Interviewer: A tyrosine sits on a strand at the binding site of our target, the RQC P-site tRNA stabilizing factor from Listeria monocytogenes serovar 1/2a.

The target sequence is: MATTMRLDKYLKVSRLIKRRTVAKEVAEKGRIAVNGVTAKPGTNVKSGDELVIRFGPKIVTAKIERLEENAKKEQATEMYTIIKEERTDESR

The starting nanobody is: QLQLVESGGGLVQAGGSMRLSCAASGSFDSPFLGWHRQAPGKQRELVAAISGSNTYYDDSVKGRFTISRDNTKNTVYLQMNSLKVEDTAVYYCARFDLSDDFETYWGQGTQVTVSS

How do they meet?

Designer: All structures and outcomes here are computed, not measured. Numbering runs sequentially along each chain. The nanobody's CDR1 and CDR2 loops cover that tyrosine, target Tyr80, and nearby Ile82 and Ile83, while CDR3 reaches target Lys18, Phe55, Lys58 and Val60.

Interviewer: Take the binder edits Ser51Gln + Asn54Ile + Ser99Trp. Ser51 and Asn54 hydrogen-bond to the target backbone around Tyr80, and Ser99 rests against target Lys18. What happens?

Designer: The design comes out behind in the prediction, with no reliable pose, so the start remains the incumbent, our running best. Lost hydrogen bonds may contribute, but no edit is isolated.

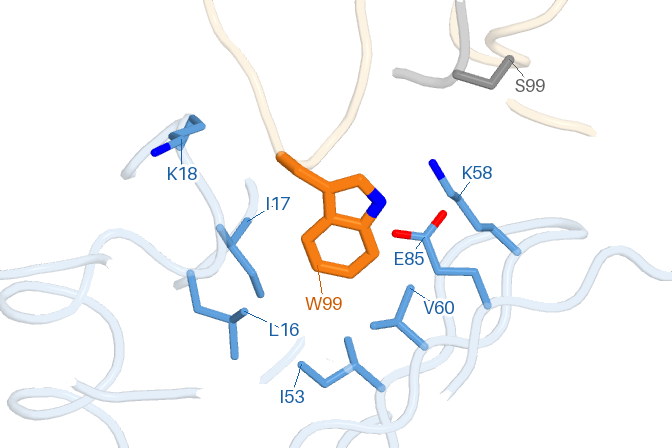
Ser99Trp near target Leu16, Ile17 and Lys18, with the old binder overlaid on the new pose, the old side chain gray, the new orange and target residues blue. These views use one predicted model apiece and draw its polar contacts as dashes; some don't hold up in repeat predictions, and the text doesn't count them.

Interviewer: And Gly52Leu, where glycine grazes target Thr77 and Glu78?

Designer: It is predicted to destabilize the complex and is dropped. The placement is uncertain, though leucine may lack room or glycine's backbone flexibility.

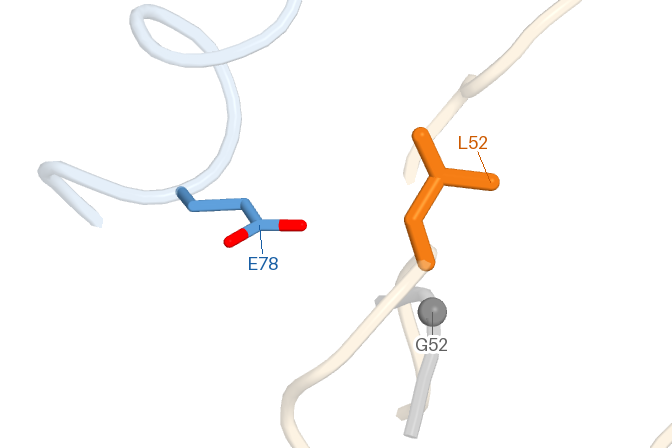
Gly52Leu beside target Glu78, with the old binder overlaid.

Interviewer: What about Ser30Gly + Tyr56His + Ser99Gly? Ser30 has no lasting contact, Tyr56 lies against target Ile83, and Ser99 against target Lys18.

Designer: The modelled interface improves, making this the incumbent. His56 keeps the Ile83 contact, Gly30 stays free, and Gly99 brushes target Lys18 and Val22. Binder Leu98 gains a backbone hydrogen bond with Lys18, perhaps helped by its flexible new neighbour, though the credit is shared.

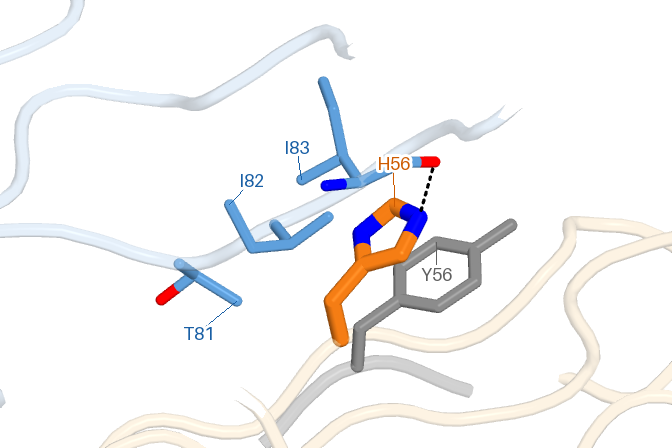
Tyr56His beside target Thr81, Ile82 and Ile83.

Interviewer: How does Gly30Tyr + Gly52Gln + Ser53Tyr + Gly99Tyr fare? The glycines touch little or nothing, while Ser53 hydrogen-bonds to target Glu78.

Designer: The modelled interaction gets much weaker, and the edits are discarded. No dependable pose emerges; four larger side chains may overcrowd the loops.

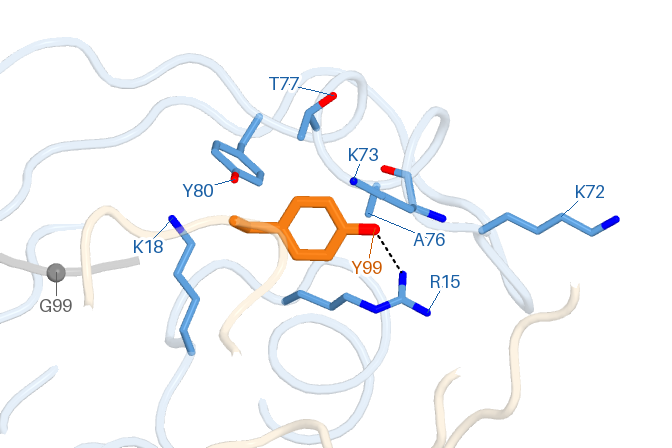
Gly99Tyr with target Arg15, Lys18, Lys73 and Tyr80, the old binder overlaid.

Interviewer: And Asp101Tyr, where the aspartate has no steady partner?

Designer: The prediction is about level, so the incumbent stays. Tyr101 leans on target Arg19 and hydrogen-bonds to it, but binder Leu98 loses its contacts with target Lys18 and Val60. Gains and losses may cancel.

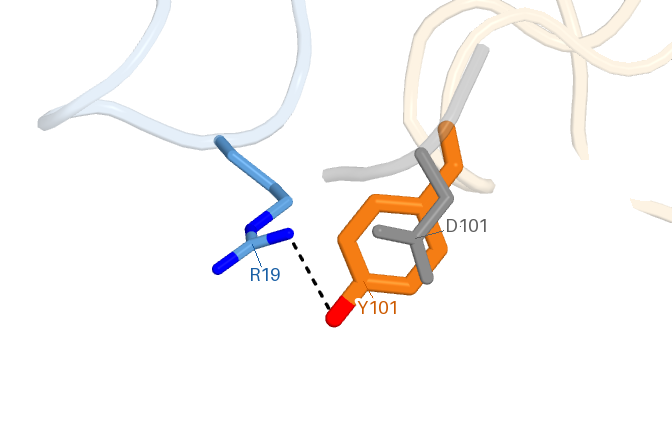
Asp101Tyr beside target Arg19.

Interviewer: What of Asn54Arg + His56Tyr + Gly99Ser? Asn54 touches target Glu65 and bonds to Glu78's backbone, His56 covers target Ile83, and Gly99 skims target Lys18.

Designer: This is expected to be a far weaker binder, with no trustworthy pose, and is dropped. Two edits restore starting residues, so suspicion falls on the long arginine, although undoing earlier changes could also contribute.

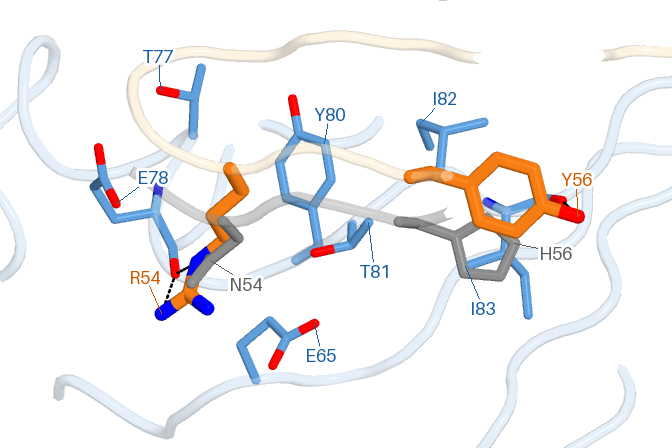
Asn54Arg + His56Tyr with target Glu65, Glu78, Tyr80 and Ile83.

Interviewer: And Pro31Tyr + Ser51Leu + Thr55Asn + His56Met? Pro31 and Ser51 sit against target Tyr80, Thr55 grazes target Thr81, and His56 meets target Ile83.

Designer: Predicted binding hardly changes, and the incumbent stays. The nanobody docks differently: Leu51 meets target Phe55, Pro57 and Lys58, Met56 meets target Thr21, Val22 and Phe55, and the other two find no steady partner. That says little about their fit in the original pose.

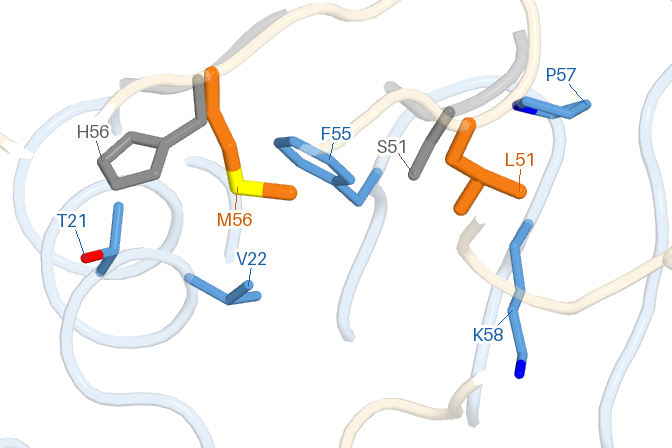
Ser51Leu + His56Met with target Val22, Phe55 and Lys58, the old binder overlaid.

Interviewer: What does Phe32Pro + Asp101Tyr + Phe102Gly + Glu103Tyr do? Phe32 touches target Ile82, Asp101 is free, Phe102 contacts target Phe55 and Lys58, and Glu103 brushes that lysine.

Designer: It is predicted to stabilize the complex and becomes the incumbent. Pro32 fits against target Tyr80 and Ile82, and Tyr101 against target Val22 and Phe55. Gly102 keeps the backbone hydrogen bond to Lys58, which Tyr103 only grazes. Tyr101 may replace the ring removed at 102, which could explain why it brings no gain alone.

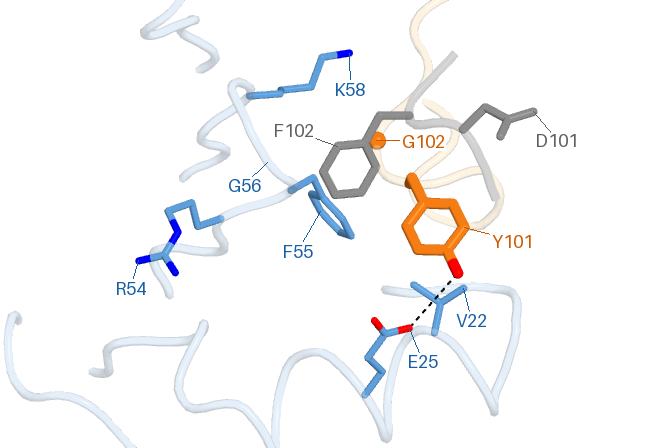
Phe102Gly + Asp101Tyr with target Val22, Phe55 and Lys58.

Interviewer: Binder Asp29 forms a salt bridge with target Lys73. What about Asp29Ser?

Designer: The modelled interaction holds steady, and Asp29 stays. Serine just reaches target Thr77, while binder Arg44 gains a salt bridge with target Glu90. The original bridge seems dispensable or compensated.

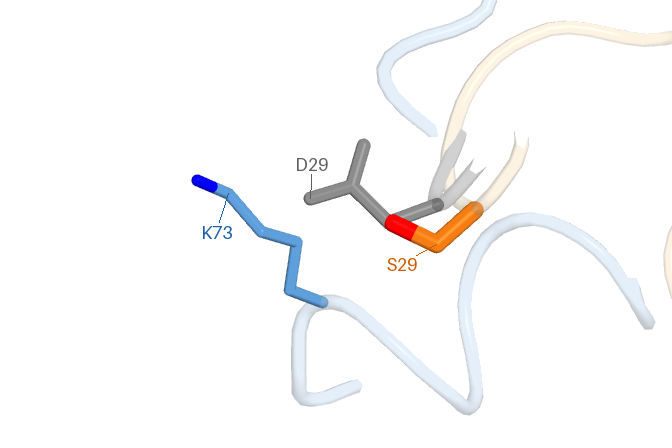
Asp29Ser beside target Lys73.

Interviewer: And Phe28Ile + Gly99Ser + Tyr101Asn? Phe28 has no steady contact, Gly99 skims the target around Lys18, and Tyr101 covers target Val22 and Phe55.

Designer: It roughly ties in the prediction and is not kept. Ile28 stays free, Ser99 settles against Lys18, and Asn101 scarcely reaches Phe55. Binder Asp100 loses its salt bridge with target Arg19, possibly offset by new packing on target Ile82 and Glu85.

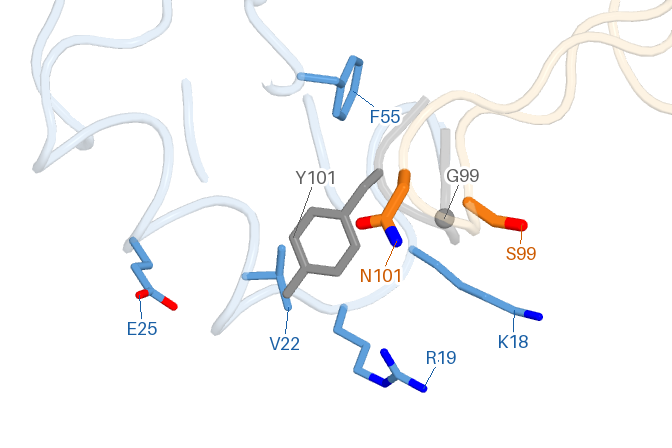
Gly99Ser + Tyr101Asn with target Lys18, Arg19, Val22 and Phe55.

Interviewer: What about Pro31Tyr alone? The proline now has no lasting contact.

Designer: The modelled interaction gets much stronger, giving a new incumbent. Tyr31 lies against target Lys73, plausibly because a ring suits lysine's long hydrocarbon stem. CDR2 also seems to seat better: binder Ala49 meets target Ile82, Ser51 meets target Tyr80, and Asn54 bonds to Tyr80's backbone. The earlier trial containing this edit has different neighbours and another pose.

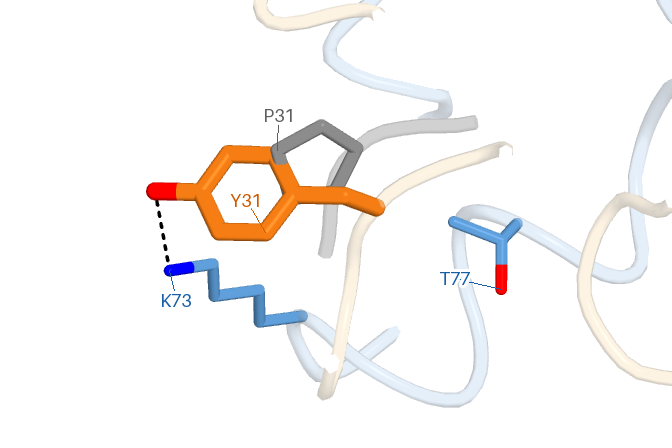
Pro31Tyr beside target Lys73 and Thr77.

Interviewer: And Gly99Ser alone, where glycine lightly touches target Arg15 through Lys18, plus Phe55?

Designer: Predicted stability is about unchanged, so glycine stays. Serine hydrogen-bonds to the backbone of target Lys18 and Arg19, but binder Gly102 and Thr104 lose bonds to target Lys58 and Glu85, respectively. It looks like an even trade.

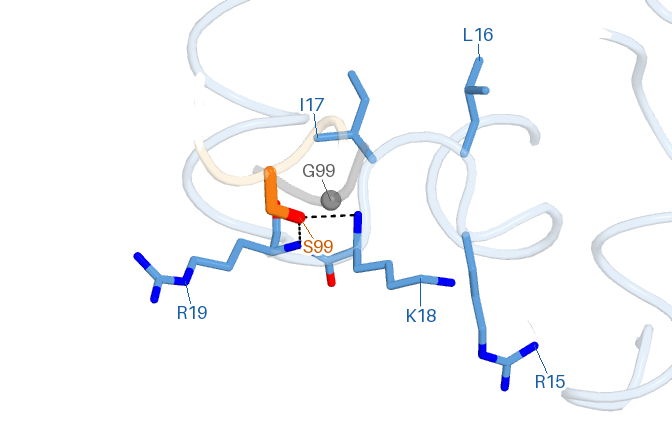
Gly99Ser beside target Arg15 through Arg19.

Interviewer: How about Tyr101Met + Tyr103Asp + Thr104Glu? Tyr101 now grazes target Arg19 and Phe55, Tyr103 grazes target Lys58, and Thr104 hydrogen-bonds to target Lys58 and Glu85.

Designer: The modelled interface deteriorates slightly, so the incumbent stands. Met101 lies along target Phe55 through Pro57, Asp103 still only brushes Lys58, and Glu104 forms a salt bridge with target Arg87. That may not quite repay the loss of threonine's bonds.

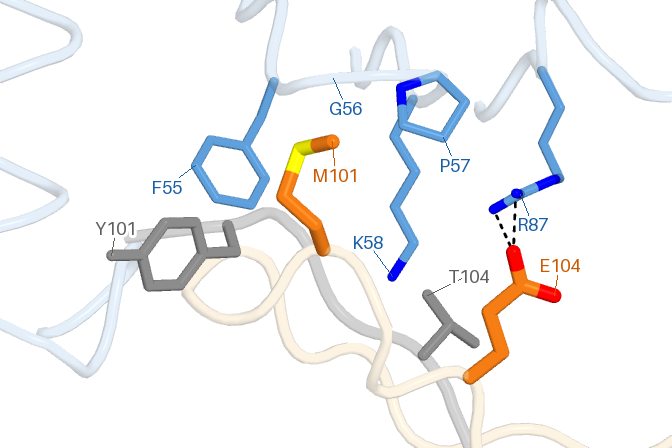
Tyr101Met + Thr104Glu with target Phe55, Pro57 and Arg87, the old binder overlaid.

Interviewer: And His56Tyr + Phe96Arg + Leu98Ile + Gly99Ser? His56 touches target Ile83 and bonds to its backbone, Phe96 covers target Ile82 and Glu85, Leu98 meets target Val60, and Gly99 makes only glancing contacts.

Designer: It comes out far behind in the prediction and is discarded. Tyr56 keeps the packing without the bond. Arg96 still touches Ile82 and bonds to target Leu16's backbone, Ile98 shifts to target Arg15, and Ser99 touches little. Binder Pro32 and Ala49 both leave Ile82. A charge may disturb this hydrophobic patch, but the arginine is not tested alone.

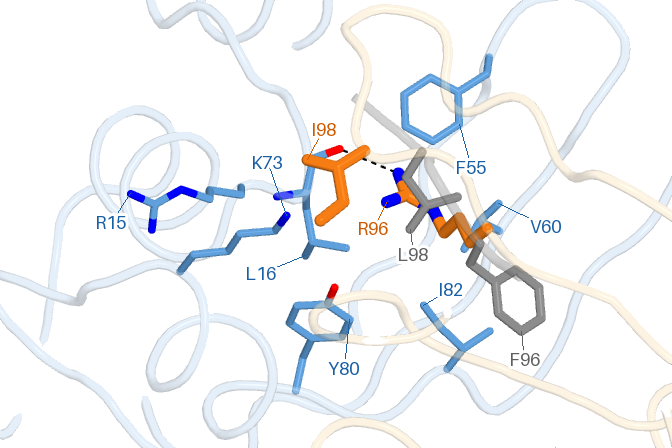
Phe96Arg + Leu98Ile with target Arg15, Leu16, Val60 and Ile82.

Interviewer: What of Asp29Ser + Leu98Phe + Gly99Ser? Asp29 now sits near the like-charged target Glu74, Leu98 touches target Val60, and Gly99 skims the target's Lys18 loop.

Designer: Expected binding is much the same, and nothing carries forward. Ser29 hydrogen-bonds to Glu74, Phe98 spreads over target Leu16, Phe55, Val60 and Ile82, and Ser99 engages target Lys18 and Arg19. The contacts don't explain the lack of gain.

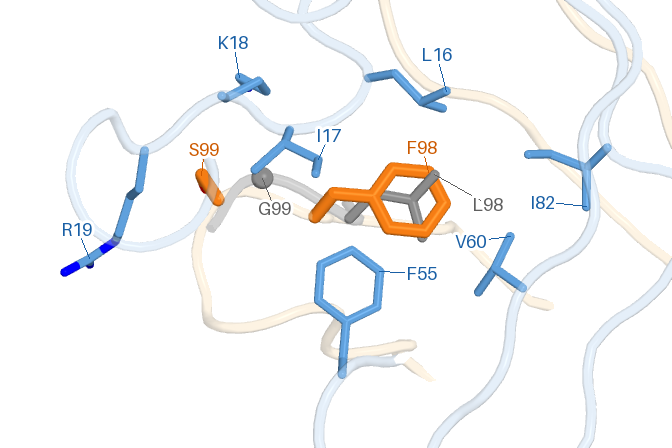
Leu98Phe + Gly99Ser with target Leu16, Lys18, Phe55 and Val60.

Interviewer: And Ala49Tyr + Asn54Arg + Asp100Asn + Thr104Glu? Ala49 touches target Ile82, Asn54 bonds to the backbone of target Glu78 and Tyr80, Asp100 pairs with target Arg19, and Thr104 bonds to target Lys58 and Glu85.

Designer: The set is predicted to destabilize the complex greatly and is dropped. Tyr49 adds a bond to Glu85, and Arg54 forms salt bridges with target Glu65 and Glu78. However, Arg54 approaches target Arg66 and loses the Tyr80 bond, Asn100 hydrogen-bonds to Arg19 without a salt bridge, and Glu104 has no steady partner. Repulsion and lost bonds probably outweigh the additions.

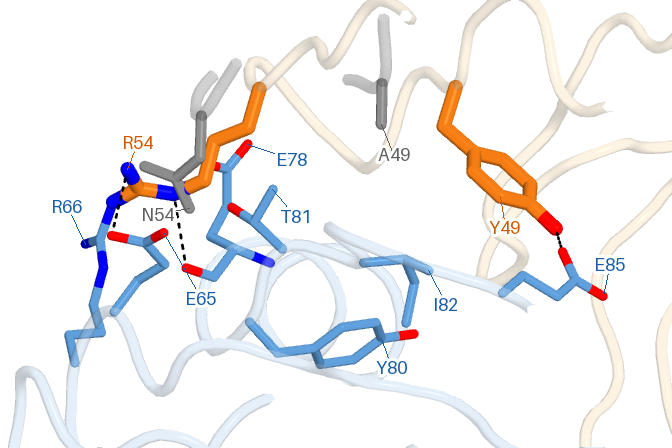
Asn54Arg + Ala49Tyr with target Glu65, Arg66, Glu78 and Ile82.

Interviewer: Which design leads overall?

Designer: The one carrying Ser30Gly + Pro31Tyr + Phe32Pro + Tyr56His + Ser99Gly + Asp101Tyr + Phe102Gly + Glu103Tyr. It is expected to be a far stronger binder than the start, with moderate confidence in its modelled interface.

Its sequence is: QLQLVESGGGLVQAGGSMRLSCAASGSFDGYPLGWHRQAPGKQRELVAAISGSNTHYDDSVKGRFTISRDNTKNTVYLQMNSLKVEDTAVYYCARFDLGDYGYTYWGQGTQVTVSS

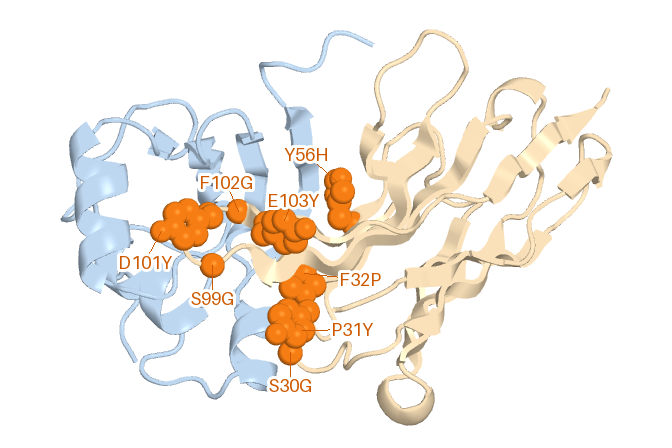
The final complex, with the target pale blue, the binder pale orange and side chains that differ from the start as orange spheres.

Interviewer: What does this target want from a binder?

Designer: The predictions favor hydrophobic cover for target Tyr80, Ile82, Ile83 and Val60, supplied by binder Pro32, Leu46, Ala49, Phe96 and Leu98. In that setting, binder Tyr31 against target Lys73 is the clearest single gain. They also favor compact polar residues: binder Ser53, Asn54 and His56 bonding along target Glu78 to Ile83, Asp100 pairing with target Arg19, and Thr104 linking target Lys58 and Glu85.

They favor glycine at binder position 52, and glycine or serine at 99. Bulk at those positions, arginine at 54 or 96, and glutamate at 104 look best avoided, though only Gly52Leu is isolated. Extra contacts often bring no predicted gain when existing ones are lost.